The target is a DUF1971 domain-containing protein from Paracoccus sp.

Target sequence: MTTQIYRTTEVFTETTVPDALLKAHQIKAGSRGVLRVLAGRIWLVYEDRDERILLSPEHPGLIEPEAPHHVELDGPVQFQIDFLYDRPEGKA

Starting minibinder sequence: MSKREKRRKLEDLLLAGEQAPISADNFVKMVVEIAGPSARLLKRLRRAAERNSEVQDRAARLAKNNADFDRYMRRPMRALRELIEEILAQ

Structure prediction before any mutation:
């Protein structure tokens, strides 16, 4: 798989995470995300399958294109999200 | 919701959209929930969000780092920000 990271967010904390990420949302087709926890823990909640995963420095989270999700705080945390582009269109 | 609170929520949404590829439909829905734009402004918002998404696809393919990505996105994000100001002023 030759996907490339094209964007990495700033480091978010429990006090700086945008409210939009705490509510159900989805990322556009063609992009996927990897939520990396630098310190602490945070929940990644998948809206369409009634499931949540507790993320930590040892357990990053995957965000699929167009999948409704949000994050939930669980105390102090530092995290970033890497976005990757892997559309099946040619290799331009 | 007060105008001051609407502004705060819309600024938060704009900051999230600068860093994460939130889908155009989702972005529009969030703006509608916060500020309820008129039919005319809503049509313009959908168009601006779709254009932003098109540029995002190009940026995602071509950008080599965050600064490069931000450079691609500067113009469409400015247009979106200006429209949000119009929506707040309605």
């Amino acid at each position: 798989m030759t996907t490339q990271i094209y964007r990495t967010t700033e480091v978010f904390t429990e006090t700086t995470v945008p409210d939009a990420l705490l509510k159900a949302h989805q990322i556009k087709a063609g992009s996927r995300g990897v939520l990396r926890v630098l310190a602490g823990r945070i929940w990644l909640v998948y809206e369409d399958r009634d499931e949540r995963i507790l993320l930590s420095p040892e357990h990053p989270g995957l965000i699929e294109p167009e999948a409704p999700h949000h994050v939930e705080l669980d105390g102090p945390v530092q995290f970033q999200i890497d976005f990757l582009y892997d559309r099946p269109e040619g290799k331009a | 919701m007060s105008k001051r609170e609407k502004r705060r929520k819309l600024e938060d949404l704009l900051l999230a959209g600068e860093q994460a590829p939130i889908s155009a439909d989702n972005f529009v829905k969030m703006v509608v929930e916060i500020a309820g734009p008129s039919a005319r402004l809503l049509k313009r918002l959908r168009r601006a969000a779709e254009r932003n998404s098109e540029v995002q696809d190009r940026a995602a393919r071509l950008a080599k780092n965050n600064a490069d990505f931000d450079r691609y996105m500067r113009r469409p994000m400015r247009a979106l920000r200006e429209l949000i100001e119009e929506i707040l002023a309605q």

The structures and binding effects described here, however plausible, are computed predictions and have not been measured.

The first design puts p.Gln56Phe into the starting binder, which is the initial reference. In helix 3, Gln56 rests against target Lys28. Once the mutation is made, the predicted interaction is undermined. The phenylalanine lies against target Tyr6 instead, and binder Gln19 loses target Phe12. An aromatic contact may be a poor exchange for the packing around the lysine.

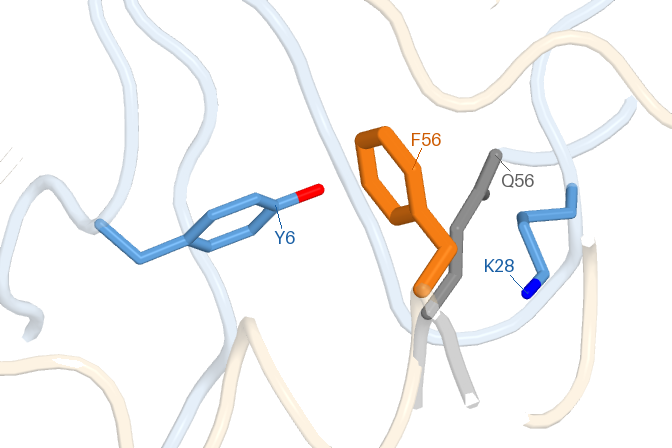
p.Gln56Phe with target Tyr6 and Lys28; close-ups show the old side chain in gray, the new one in orange and target residues in blue. Only one of the repeated predictions is pictured each time, with dashes for its possible hydrogen bonds; the discussion ignores those that don't recur across predictions.

Next is p.Asn65Leu, at a binder loop residue that only grazes target Tyr6. Predicted call: greatly reduces binding. The variant cannot be placed on the target with confidence. So slight a contact does not explain this, but asparagine often stabilizes turns through hydrogen bonds that leucine cannot make.

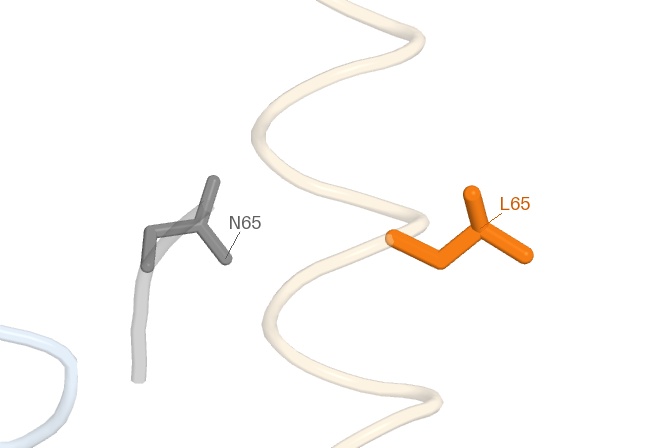
p.Asn65Leu laid onto the reference pose, with no target residue near enough to draw.

Binder Ala60, in helix 3, sits against target Tyr6 and Tyr85. For p.Ala60Asp, the computed binding verdict is unfavorable. Aspartate keeps both tyrosine contacts and forms a salt bridge with target Lys28, but binder Ser23 and Ser53 lose contacts with that lysine. A charge beside two aromatic rings may cost more than the bridge returns.

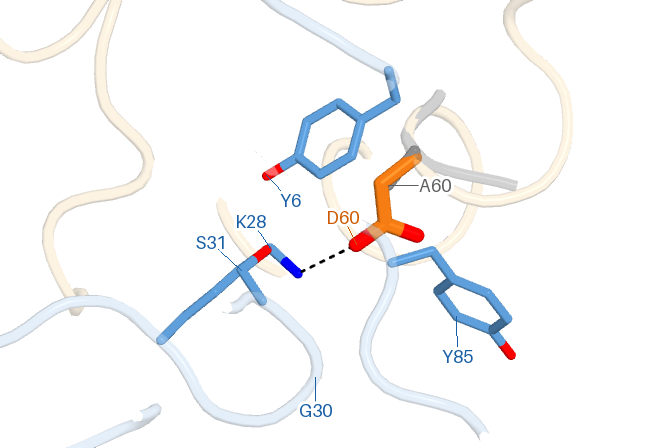
p.Ala60Asp with target Tyr6, Lys28, Ser31 and Tyr85.

The mutation p.Ala60Asn puts a neutral amide against the same two tyrosines. With the reference as the baseline, it sharply lowers predicted affinity. Asparagine still touches both rings and adds a hydrogen bond to target Ser31. Since both replacements lose despite a new polar interaction, the site probably prefers a small, nonpolar side chain.

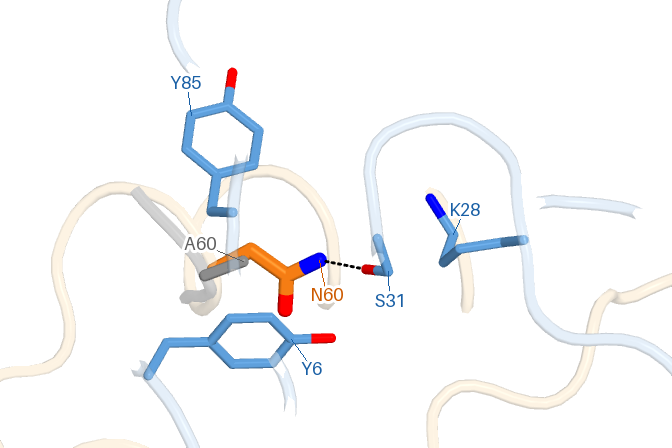
p.Ala60Asn with target Tyr6, Lys28, Ser31 and Tyr85.

Ser53, also in binder helix 3, hydrogen-bonds to target Lys28. Once p.Ser53Asp is made, the modelled interaction is weakened. Aspartate touches the lysine but forms neither a hydrogen bond nor a salt bridge, suggesting that an opposite charge is of little use without suitable geometry.

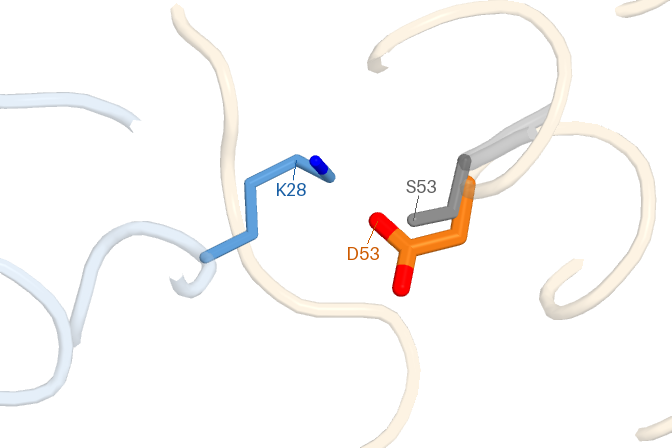
p.Ser53Asp with target Lys28.

The design p.Pro21Thr changes a binder loop residue that nestles among target Ile27, Lys28, Ser31 and Phe83 and makes a backbone-to-backbone hydrogen bond with Lys28. Predicted call: greatly reduces binding. Threonine keeps that bond but loses Ile27 and Ser31. The proline ring likely both fills this hollow and holds the loop in shape.

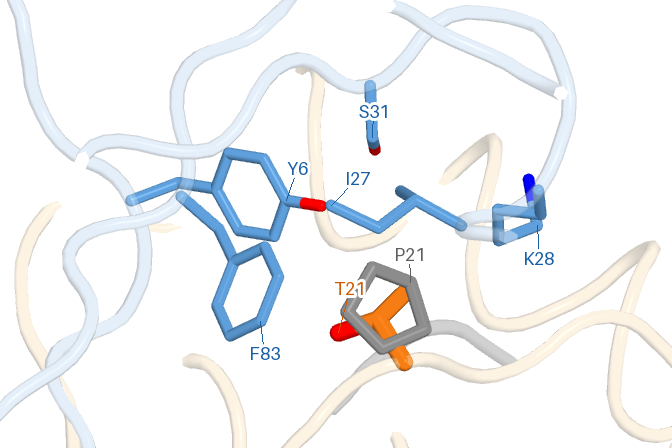
p.Pro21Thr with target Tyr6, Ile27, Lys28, Ser31 and Phe83.

In binder helix 4, Asp70 forms a salt bridge with target Arg7. For p.Asp70Trp, the predicted binding verdict is neutral, and the reference stands. Tryptophan hardly reaches the arginine, and binder Asn66 loses its contacts with target Arg7 and Thr8. These interactions may be exposed enough to water that they contribute little overall.

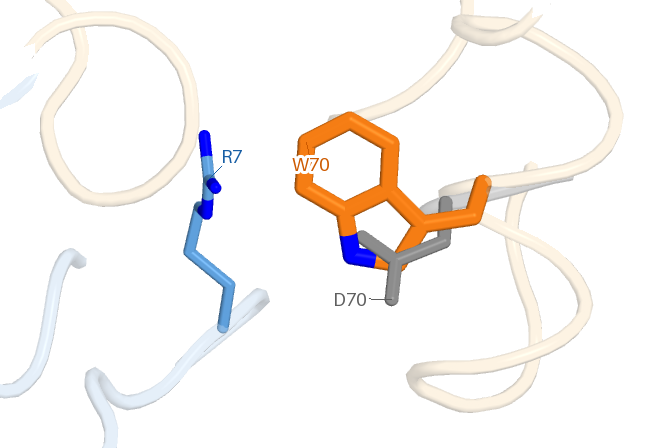
p.Asp70Trp with target Arg7.

Binder loop residue Ser23 pairs its backbone with that of target Gln26 and leans on target Lys28. Against the reference, p.Ser23Asp keeps predicted affinity near baseline and is not retained. Aspartate preserves the backbone bond and lies against Gln26 instead of Lys28. The main chain probably matters most here.

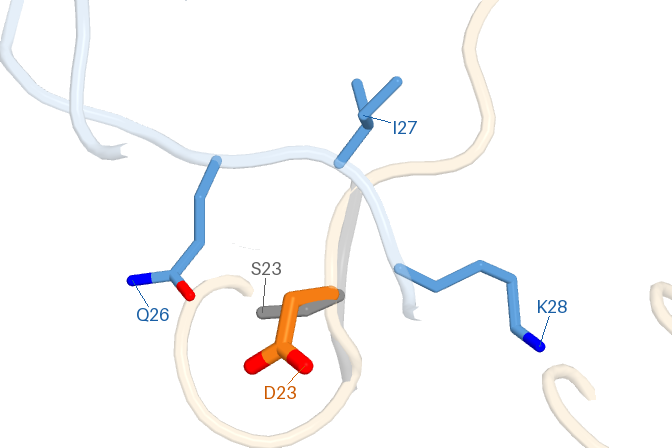
p.Ser23Asp with target Gln26, Ile27 and Lys28.

In the same loop, binder Ala20 touches target Phe83. Once p.Ala20Thr is made, the predicted interaction is strengthened, and this design becomes the reference. Threonine stays on Phe83, while binder Ile22 replaces binder Met30 against target His25 and binder Ser23 leaves target Lys28. The branched side chain may seat the loop more snugly.

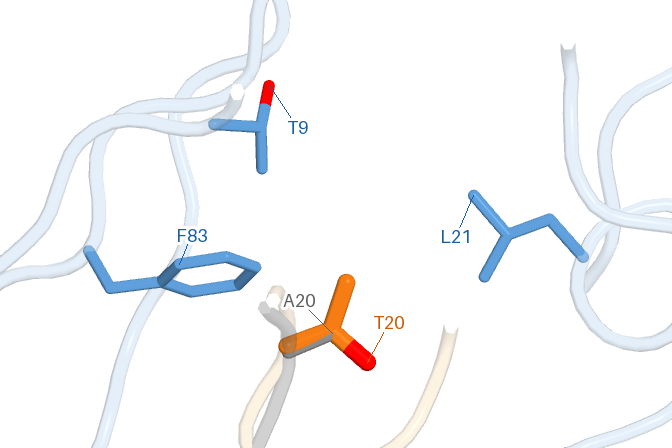
p.Ala20Thr with target Thr9, Leu21 and Phe83.

On the Thr20 background, p.Val55Ala trims a helix 3 residue that has no lasting contact with the target. Predicted call: does little to binding, so valine stays. Alanine makes no stable contact either. Binder Ile22 loses target His25 at no evident cost, so that contact alone seems not to be decisive.

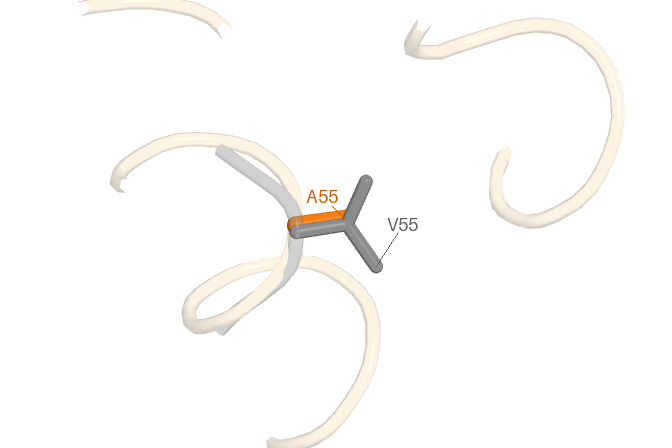
p.Val55Ala, with no target residue near enough to draw.

The mutation p.Pro21Phe replaces the binder proline lodged among target Ile27, Lys28, Ser31 and Phe83. The computed binding verdict is strongly unfavorable. Phenylalanine keeps the backbone bond and reaches target Tyr6 and Arg7, but gives up Ile27 and Ser31. It appears too large to sit where proline does.

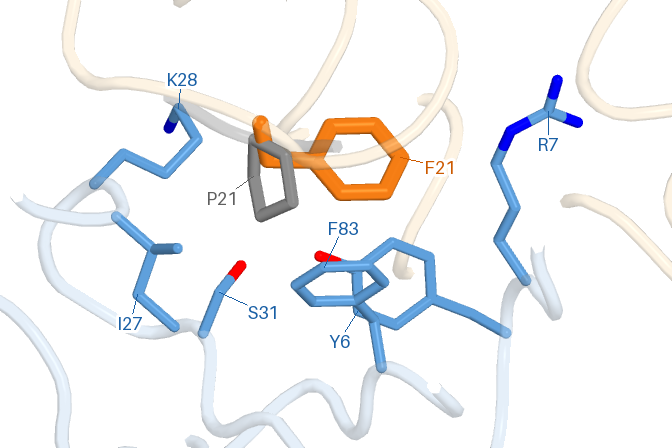
p.Pro21Phe with target Tyr6, Arg7, Ile27, Lys28, Ser31 and Phe83.

Asn26, in binder helix 2, lies against target His25 and hydrogen-bonds to the backbone of target Gln26. With the reference as the baseline, p.Asn26Asp raises predicted affinity, and it joins Thr20 in the new reference. Both contacts persist, and binder Gln19 gains packing against target Arg7. A carboxylate of nearly the same shape may accept the hydrogen bond more strongly.

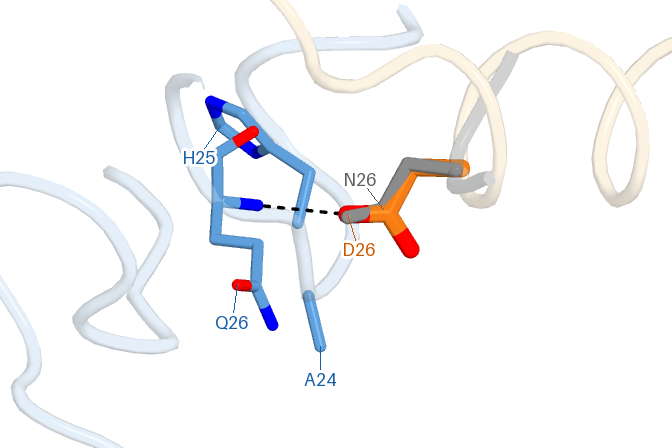
p.Asn26Asp with target Ala24, His25 and Gln26.

In this reference, Glu18 of binder helix 1 only brushes target Arg7. Once p.Glu18Asp is made, the predicted interaction is about as before, and the mutation is dropped. Aspartate makes a salt bridge and a backbone hydrogen bond with Arg7, while binder Gln19 loses its packing there. Gains and losses around the arginine may cancel.

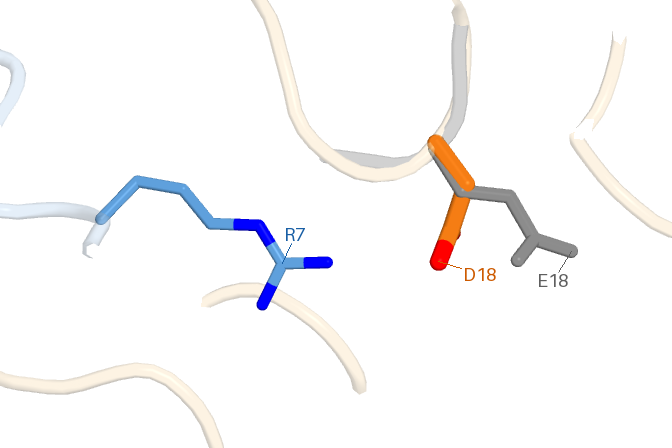
p.Glu18Asp with target Arg7.

The design p.Pro21Ile puts a branched hydrocarbon where the binder proline meets target Ile27, Lys28, Ser31 and Phe83. Predicted call: reduces binding. Isoleucine keeps most of these contacts and adds target Tyr6, but loses Ser31, and the contacts of binder Gln19 and Ile22 shift. Hydrophobicity alone apparently cannot replace proline's shape and rigidity.

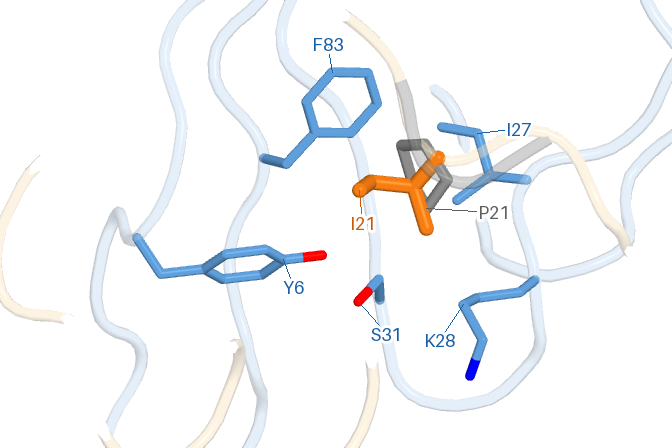
p.Pro21Ile with target Tyr6, Ile27, Lys28, Ser31 and Phe83.

Next along the binder loop, Ile22 rests on target His25. Relative to the reference, p.Ile22Phe lowers predicted affinity. Phenylalanine keeps His25 and also reaches target Ala20 and Leu21. The contacts do not account for the loss, though the larger ring may strain the loop.

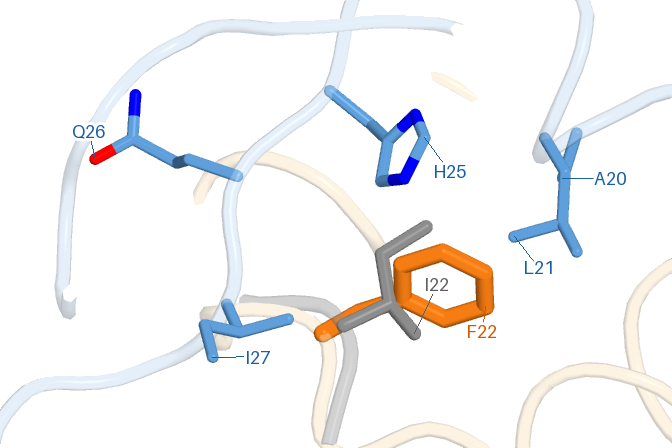
p.Ile22Phe with target Ala20, Leu21, His25, Gln26 and Ile27.

The mutation p.Asn65Ala shortens the binder loop residue that skims target Tyr6. Once it is made, the modelled interaction is severely undermined. Alanine has no lasting target contact, and others rearrange: binder Asn66 loses its packing on target Arg7, Ser53 loses its hydrogen bond to target Lys28, and Ala63 and Ala67 meet target Tyr6 and Gln4, respectively. With leucine also costly, asparagine probably shapes the loop leading into helix 4.

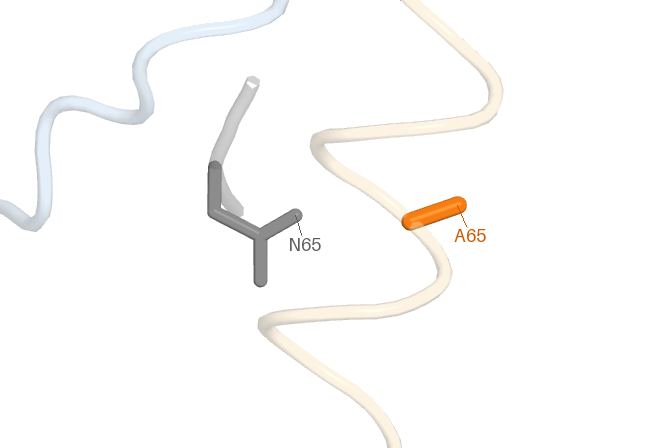
p.Asn65Ala, with the reference binder laid onto the new pose and no target residue near enough to draw.

Nearby, p.Ala63Val enlarges a binder loop residue in faint contact with target Gln4 and Tyr6. Predicted call: leaves binding much the same, and alanine stays. Valine only grazes Tyr6, while binder Lys64 picks up Gln4. The position seems too peripheral for the added bulk to matter.

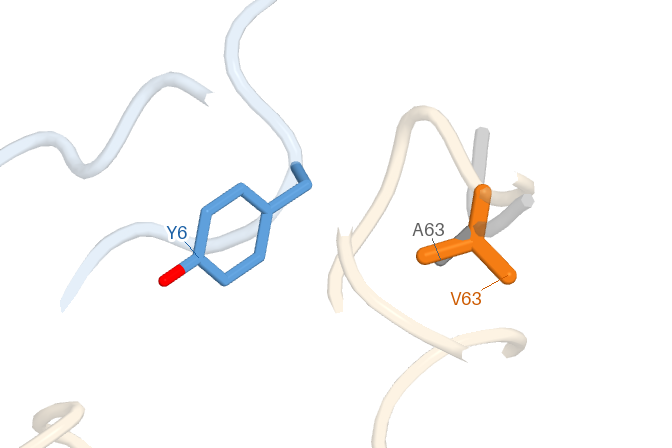
p.Ala63Val with target Tyr6.

Binder Asp26 touches target His25 and hydrogen-bonds to the backbone of target Gln26. For p.Asp26His, the predicted binding verdict is unfavorable. Histidine lies against both residues but lacks the hydrogen bond shared by asparagine and aspartate, which suggests that this bond is the position's main contribution.

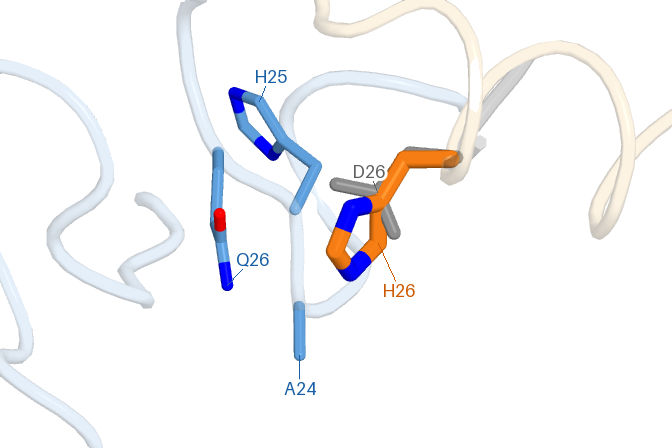
p.Asp26His with target Ala24, His25 and Gln26.

The best design overall is p.Ala20Thr/p.Asn26Asp. It is predicted to bind far better than the starting binder, with a confidently modelled interface.

Final sequence: MSKREKRRKLEDLLLAGEQTPISADDFVKMVVEIAGPSARLLKRLRRAAERNSEVQDRAARLAKNNADFDRYMRRPMRALRELIEEILAQ

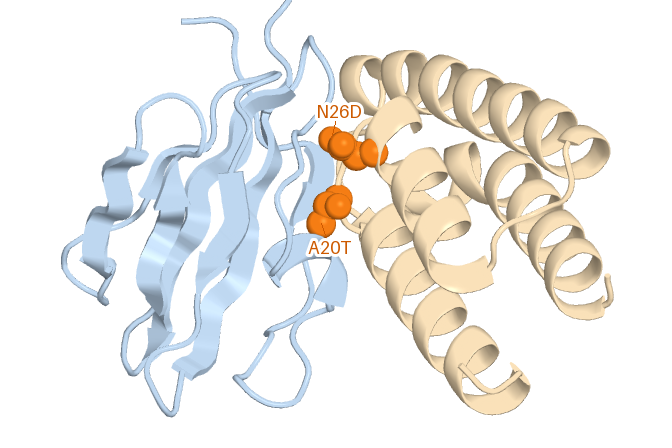
The whole p.Ala20Thr/p.Asn26Asp complex, with the target in pale blue, the binder in pale orange and the mutated side chains as orange spheres.

The predictions favor a binder whose loop at positions 20 to 23 pairs its backbone with target Gln26 and Lys28 and covers target Ile27, Ser31 and Phe83. Within that loop they prefer threonine to alanine at 20, proline to every replacement tried at 21, and isoleucine to phenylalanine at 22. Binder position 26 does best with a short hydrogen-bond acceptor, aspartate, facing the target backbone. In helix 3, they favor Ser53 and Gln56 beside target Lys28 and a small, nonpolar Ala60 against target Tyr6 and Tyr85. Binder Asn65 is worth keeping although it scarcely meets the target.

The same predictions argue against aromatic bulk at binder positions 21, 22, 26 and 56, aspartate at 53, larger polar residues at 60 and nonpolar replacements at 65. Positions 18, 23, 55, 63 and 70 tolerate the mutations tried, and adding or removing a salt bridge to target Arg7 changes little. Close fit and well-placed hydrogen bonds appear to count for more here than extra charge pairs or larger side chains.